# Shaping a minibinder for a YbjN domain-containing protein

Our target is a YbjN domain-containing protein.

Target sequence: METFAEVRKHIMDLYELRIDEPFIISFEYPIADNDRRQSIFLAELETADGRRVLRVETPVAPLSDLDAEKCLRINLTQRVGYIAVGDLEGVPYIKMCENLPYAFVGEEELDYTIRNVATTADKMEQFLEPGEDIA

Starting binder: NLSEEEREEMKAELQYNVDLFKEIQGIKKSELIVSDELMEELVDFFAEDENDNDLFVLAFYLLTLYKKQKAAQ

Co-folded model of the target and the binder:
């Protein structure tokens, strides 16, 4: 896929869009055989030299009082994607992200990246729910 | 369903990565405790659905556990 419009068309064939703007779309990714859903955002970014990059993002949880240096060190264990902090309605939020240069945006590569980011974020969220007996 | 052999292999791999997490983070052995019971729960969790970033998920869990245990001091 070479344009954001082509990415949008591919996503619309698989999911119902919630946000639908010229350079940002969102949808709910269904987690396996349960009622859980993970919000996924796709946005087009541009580098300083004019190269276009597709960003895949998903919110995970409020940052709270986690040590930022320790969070950054965790990124070194990442195979695909990274964690970052951005504001969500004025609250610092941990987000799971991946950046894809458009040269590498194939349908299979994008579908894999979405699934990986969504399921990784969902697993991280399960550890943050105090009523769950998961670990 | 994991066989007993598969469970022991997963426990050994998880224990190795717990130790590696402590080393990367500069955390002493006594500062973060992963009990045998908790290790069994982690095996069940990671065996359910494999993900290429499961080592990252484990590291994030260990960070949250460390925070909880440090706060209980």

Every structure and effect we discuss comes from a computer model's assessment of the interface, not from measurement.

## 1. E41Y + D49E + N53L

We begin with E41Y + D49E + N53L, which is predicted to be neutral against our template, the best design so far and for now the starting one. Binder N53 gives up hydrogen bonds to the backbone of target R79 and V80, while leucine settles against target V80, N116, V117 and T120. Binder Y41 reaches target F127, and E49 trades a backbone hydrogen bond to target K123 for a salt bridge with R115. Gains and losses may cancel, and the template stays.

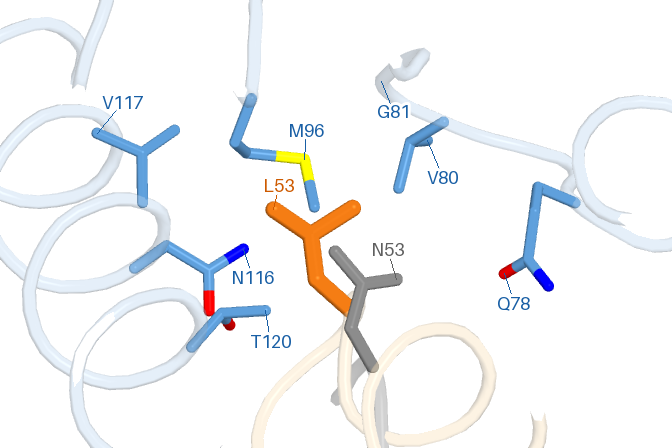
Binder N53L near target V80, N116 and T120, with the old side chain gray, the new one orange and target residues blue. Only one of the repeated predictions is pictured each time, with dashes for its possible hydrogen bonds; the text follows the consensus of the predictions, so the two can differ.

## 2. I27Q + Y61S

With I27Q + Y61S, predicted affinity falls sharply, so we keep the template. There, binder Y61 rests against target F127, while I27 only grazes target K70. The mutant cannot be placed reliably, but losing a contact between aromatic rings is a plausible cause.

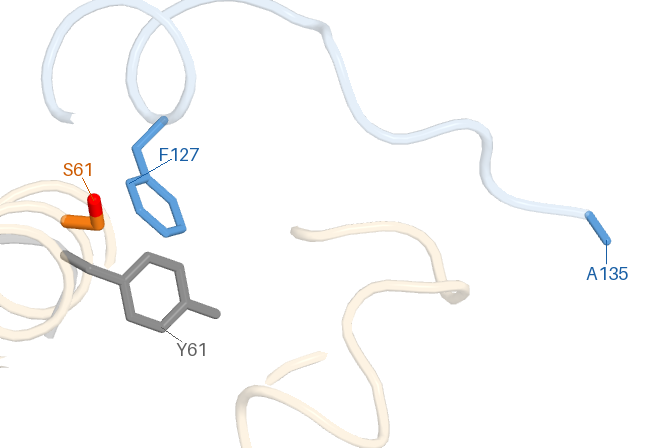
Binder Y61S beside target F127 and A135.

## 3. F46L + E50Q + V57R

The mutant F46L + E50Q + V57R is expected to be a much weaker binder and is set aside. Its placement is uncertain, so we reason from the template, where binder F46 and E50 make little contact and V57 lies against target K123 and F127. Arginine would bring bulk and positive charge next to that lysine, making it the likeliest culprit.

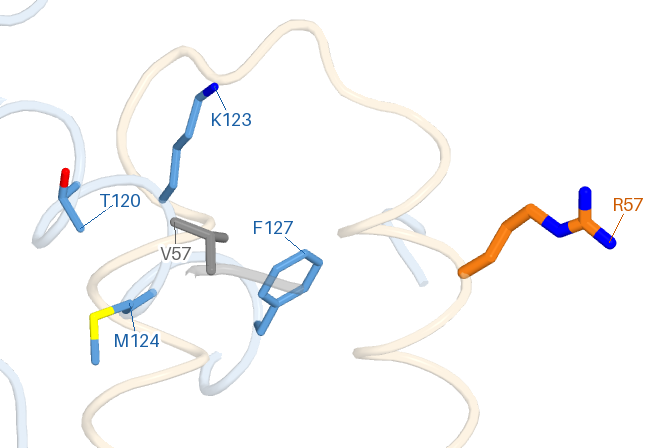
Binder V57R, laid onto the template's pose, among target T120, K123, M124 and F127.

## 4. E41D + F56W + F60V

Next, E41D + F56W + F60V is predicted to weaken binding, and the template holds. On the binder's third helix, W56 adds contacts with target N75, G81 and Y82 but loses M124. Binder V60 keeps target M124 and L128, yet no longer reaches L66 or I94. Binder position 41 stays peripheral. Extra bulk at one site apparently fails to make up for a shorter side chain a turn away.

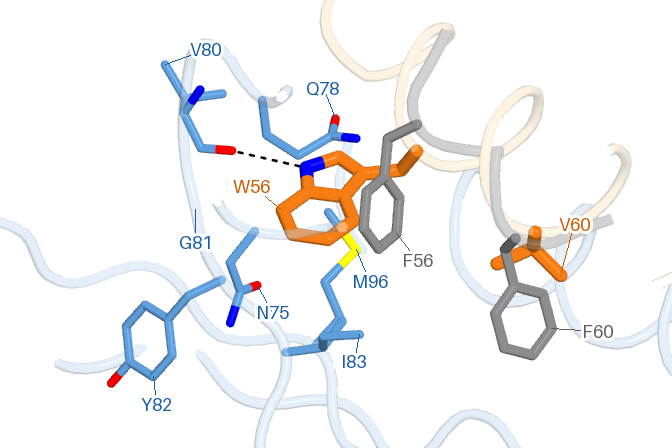
Binder F56W + F60V, with target N75, Q78, Y82, I83 and M96.

## 5. N51G + A59S

Predicted affinity rises with N51G + A59S, and this mutant becomes the template. Glycine removes the hydrogen bonds from binder N51 to target T119 and T120, while S59 touches target I74 as alanine did. Nearby, binder L55 gains a contact with target T77. The contacts don't readily explain the improvement, though glycine might let the loop turn more comfortably.

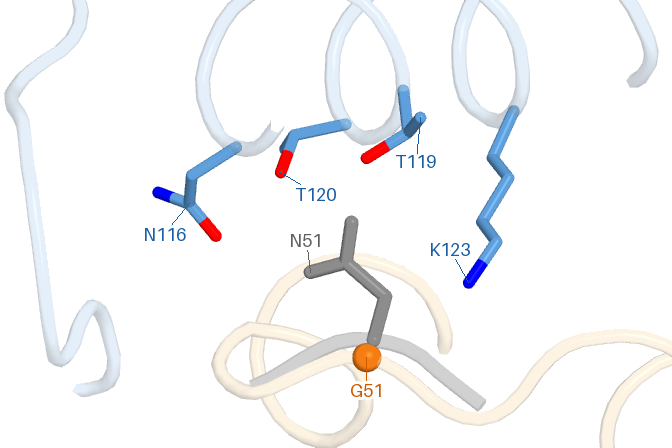
Binder N51G near target N116, T119, T120 and K123.

## 6. Q25N + F45L + L55P

The combination Q25N + F45L + L55P is predicted to be deleterious, so we leave it behind. The binder's shorter N25 loses target R73 and a hydrogen bond to the backbone of K70. Binder L45 keeps target F127 and gains I134, but lets go of K123 and Q126. Proline removes binder L55's contact with target T77 and may disturb the adjoining loop, where N53 loses its hydrogen bonds to the target backbone. Any of the three could contribute.

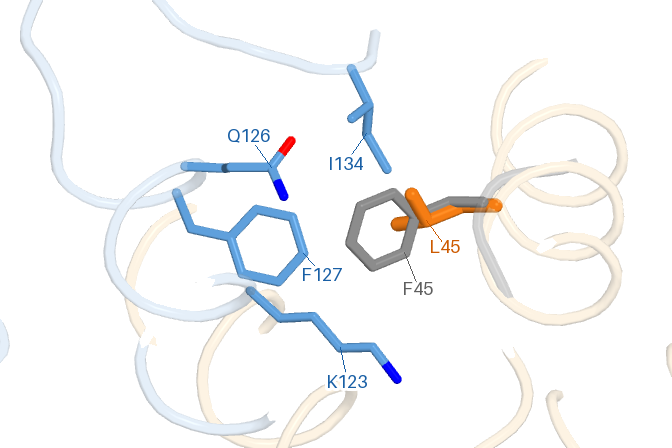
Binder F45L beside target K123, Q126, F127 and I134.

## 7. G51N + Y61F

For G51N + Y61F, predicted binding is about the same, and the template is unchanged. Binder N51 recovers its hydrogen bonds to target T119 and T120, with no evident net benefit. Binder F61 keeps target F127 and adds I134. Recall the serine in mutant 2: together, these results suggest that the ring matters more than the hydroxyl, although neither substitution comes alone.

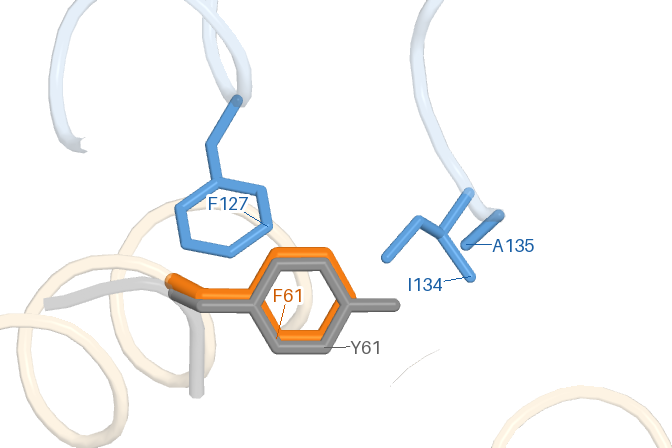
Binder Y61F with target F127, I134 and A135.

## 8. F56Y + L63W + K68F

Predicted binding is far weaker for F56Y + L63W + K68F, which goes no further. With no dependable pose, we have only the old contacts. Binder F56 occupies a largely nonpolar pocket including target I74, I83, M96 and M124. Binder L63 meets target K70 and C71, and binder K68 pairs with target D133. A buried hydroxyl, an oversized tryptophan and a lost salt bridge are all possible costs.

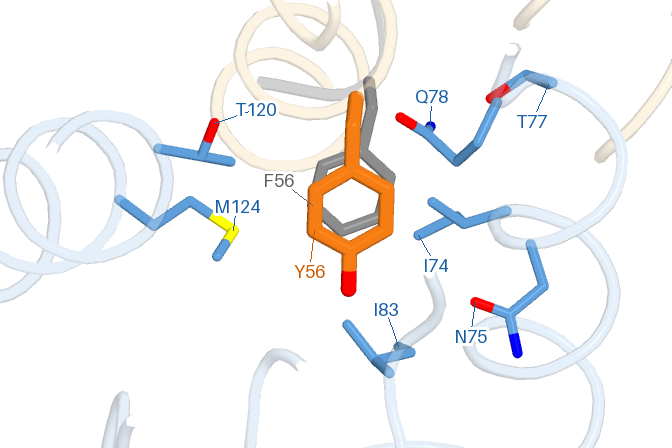
Binder F56Y among target I74, Q78, I83 and M124.

## 9. F56M + K67Q + K70Q

Now F56M + K67Q + K70Q is predicted to strengthen binding, and all three substitutions enter the template. Binder M56 keeps target Q78, I83, M96 and M124, gives up I74, T77 and T120, and adds Y82. A flexible chain may suit this pocket better than a rigid ring. Binder Q67 exchanges a salt bridge with target D65 for hydrogen bonds to the backbone of D65 and D67, which could also help. The binder's own position 70 has no consistent partner before or after.

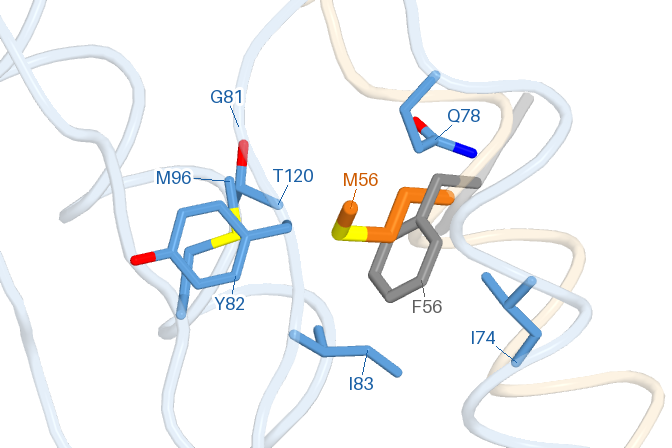
Binder F56M with target Q78, Y82, I83 and M96.

## 10. L38I + D49E + E50P

Predicted affinity holds about level with L38I + D49E + E50P, and we retain the template. Binder E49 preserves the hydrogen bond to target K123, which uses the binder's backbone and so need not depend on aspartate. Binder P50 only brushes that lysine, as glutamate did, and I38 loosens a contact with target I134. These positions seem tolerant.

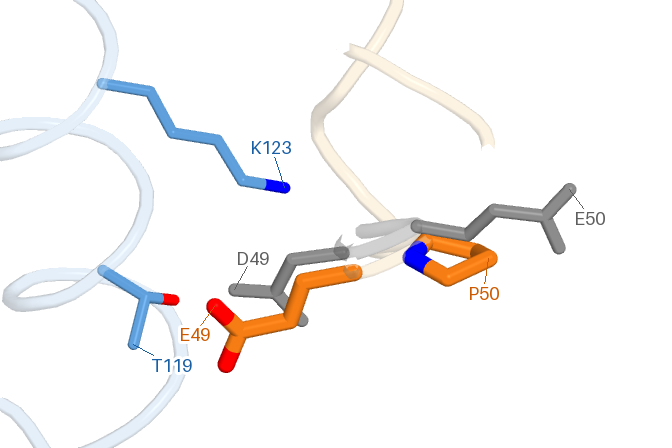
Binder D49E + E50P near target T119 and K123.

## 11. I24S + D49N

The mutant I24S + D49N is expected to be a weaker binder and is not kept. Binder I24, on the first helix, lies against target R73 and T77 and hydrogen-bonds to R73 through its backbone. Serine retains only a glancing contact with that arginine. Since binder N49 preserves the contacts with target K123, suspicion falls on the lost isoleucine.

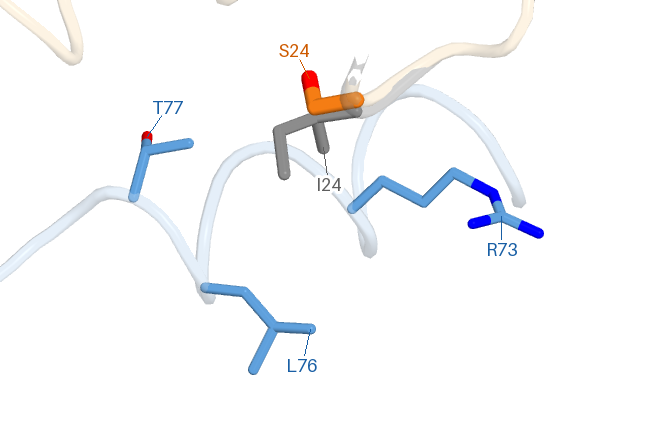
Binder I24S beside target R73, L76 and T77.

## 12. E41G + T64L

The pair E41G + T64L is predicted to be beneficial, and we carry both forward. Binder T64 scarcely reaches target L66 and L128, whereas leucine nestles against both. Glycine, meanwhile, gives up most of binder E41's contact with target I134. Extending the third helix's hydrophobic face is the likelier explanation, though we cannot separate the two substitutions.

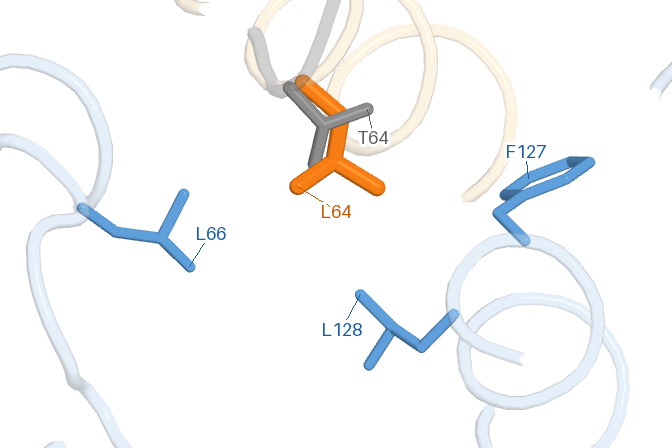
Binder T64L with target L66, F127 and L128.

## 13. L20P + F60S

With L20P + F60S, predicted affinity falls steeply, and the template stands. No trustworthy pose emerges. In the template, binder L20 touches target T77, and F60 covers target L66, M124 and L128. Proline could break the first helix, while serine would probably leave that hydrophobic patch uncovered.

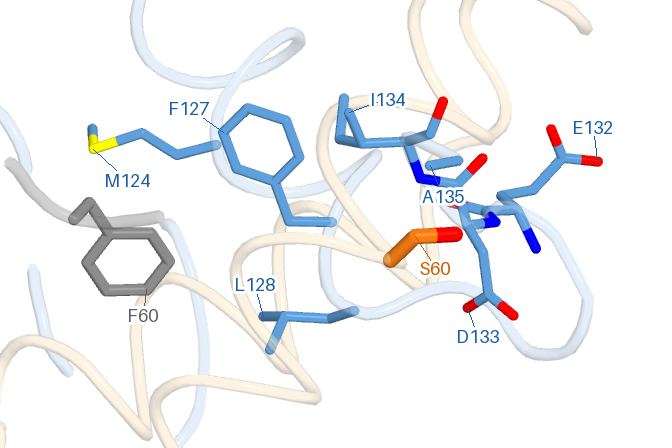
Binder F60S, laid onto the template's pose, near target M124, F127, L128 and I134.

## 14. I24E + Q25D + L38H

Together, I24E + Q25D + L38H are predicted to weaken binding greatly, so none is retained. Binder E24 loses isoleucine's hold on target R73, L76 and T77. Binder D25 forms a salt bridge with target R73 but forfeits glutamine's hydrogen bonds with K70. Binder H38 still touches target A135. The new charge pair seems a poor replacement for the first helix's original fit.

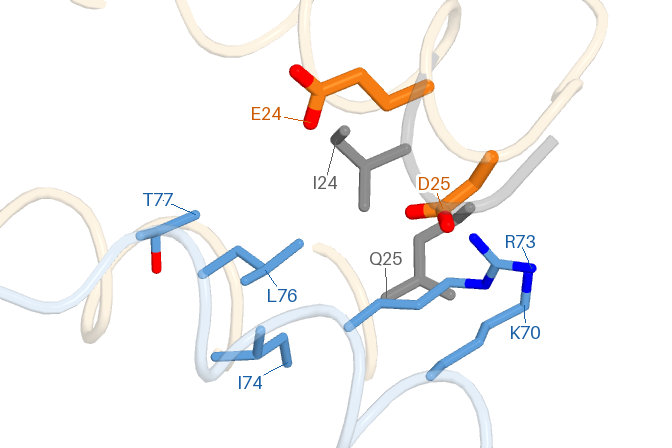
Binder I24E + Q25D facing target K70, R73, L76 and T77.

## 15. I24Q + L42V

For I24Q + L42V, predicted binding is much weaker, and we stay with the template. Binder V42 keeps leucine's contact with target I134, but Q24 only skims target R73 and T77. Binder L20 and L55 also lose target T77. This points to a need for nonpolar packing at binder position 24.

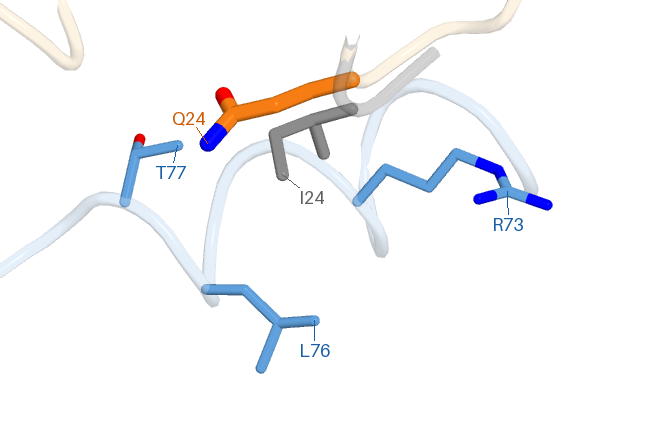
Binder I24Q near target R73, L76 and T77.

## 16. L20F + I24F + Q25N

Predicted affinity falls with L20F + I24F + Q25N, leaving the template in place. Binder F24 holds target R73 and L76 but loses T77, which binder F20 now hardly reaches. Binder N25 again lacks glutamine's hydrogen bonding to target K70. Shape may matter here as well as hydrophobicity, though Q25N, also present in mutant 6, could account for the decline.

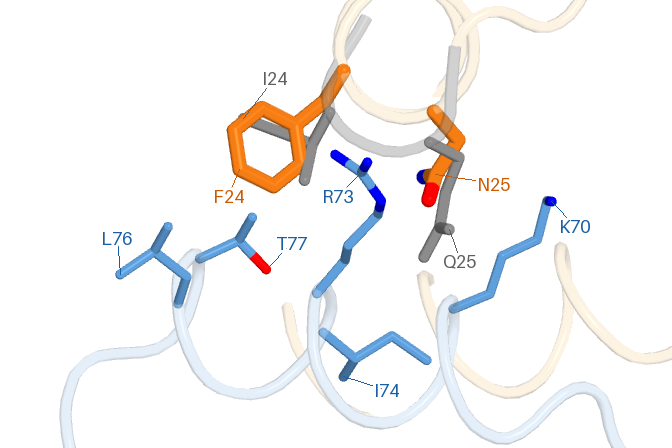
Binder I24F + Q25N with target K70, R73, L76 and T77.

## 17. F60L + Y66D

The mutant F60L + Y66D is expected to be a weaker binder, and we pass it over. Like valine earlier, binder L60 keeps target M124 and L128 but misses L66. Binder D66 loses most of tyrosine's contact with target K70, despite its complementary charge. Both rings may supply reach that the smaller side chains lack.

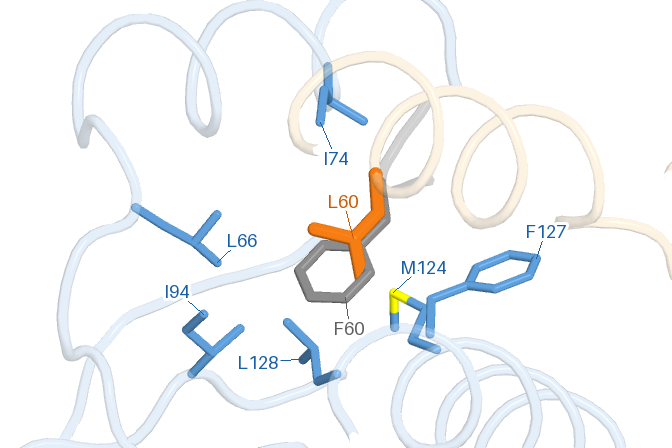
Binder F60L among target L66, I94, M124 and L128.

## 18. E37Y + M56Y

The pair E37Y + M56Y is predicted to be strongly deleterious and is not adopted. Binder Y37 touches target A135, as glutamate did. Binder Y56 keeps methionine's packing partners, adds target I74, and hydrogen-bonds to N75 and the backbone of I83. Those local contacts don't explain the drop. However, binder L20 loses target T77, and Q25 loses a hydrogen bond to target K70, so the ring may shift how the binder sits.

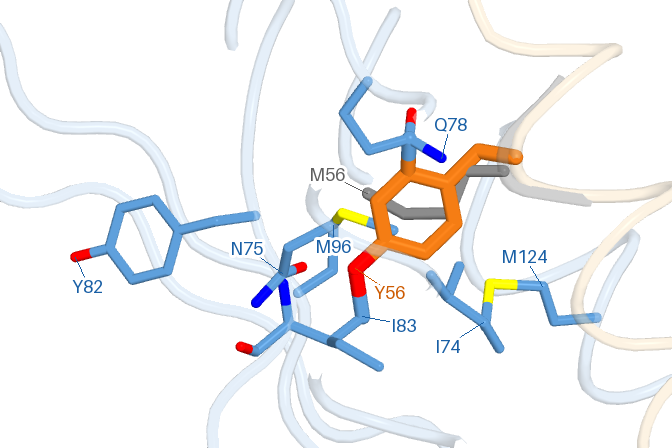
Binder M56Y with target I74, N75, Y82, I83 and M96.

## What this target wants from a binder

Our best design is mutant 12, which carries E41G + N51G + F56M + A59S + T64L + K67Q + K70Q. Its predicted binding is far stronger than that of the starting binder, and its interface is modelled with confidence.

Final binder: NLSEEEREEMKAELQYNVDLFKEIQGIKKSELIVSDELMEGLVDFFAEDEGDNDLMVLSFYLLLLYQKQQAAQ

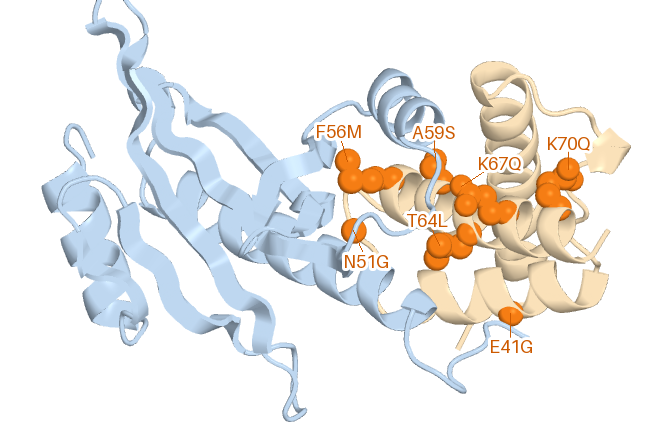
The final complex, with the target pale blue, the binder pale orange and side chains that differ from the start as orange spheres.

Because the substitutions come in groups, each positional preference is an inference. The predictions favor a hydrophobic face on the binder's third helix. That means flexible methionine at 56 for the target pocket around I83 and M96, phenylalanine at 60 and leucine at 64 for target L66 and L128, and compact valine at 57 with an aromatic ring at 61 for target F127.

Around that face, they favor binder I24 against target R73, L76 and T77, supported by binder L20. Glutamines at binder positions 25 and 67 have the reach to hydrogen-bond to the target backbone. The binder's loop positions 49 to 51 appear more forgiving.

The predictions argue against polar residues at binder position 24, shorter side chains at 25 or 60, tyrosine at 56, arginine at 57, serine at 61 and proline in the contacting helices. Here, an added hydrogen bond or salt bridge is not expected to rescue a design that loses its nonpolar fit.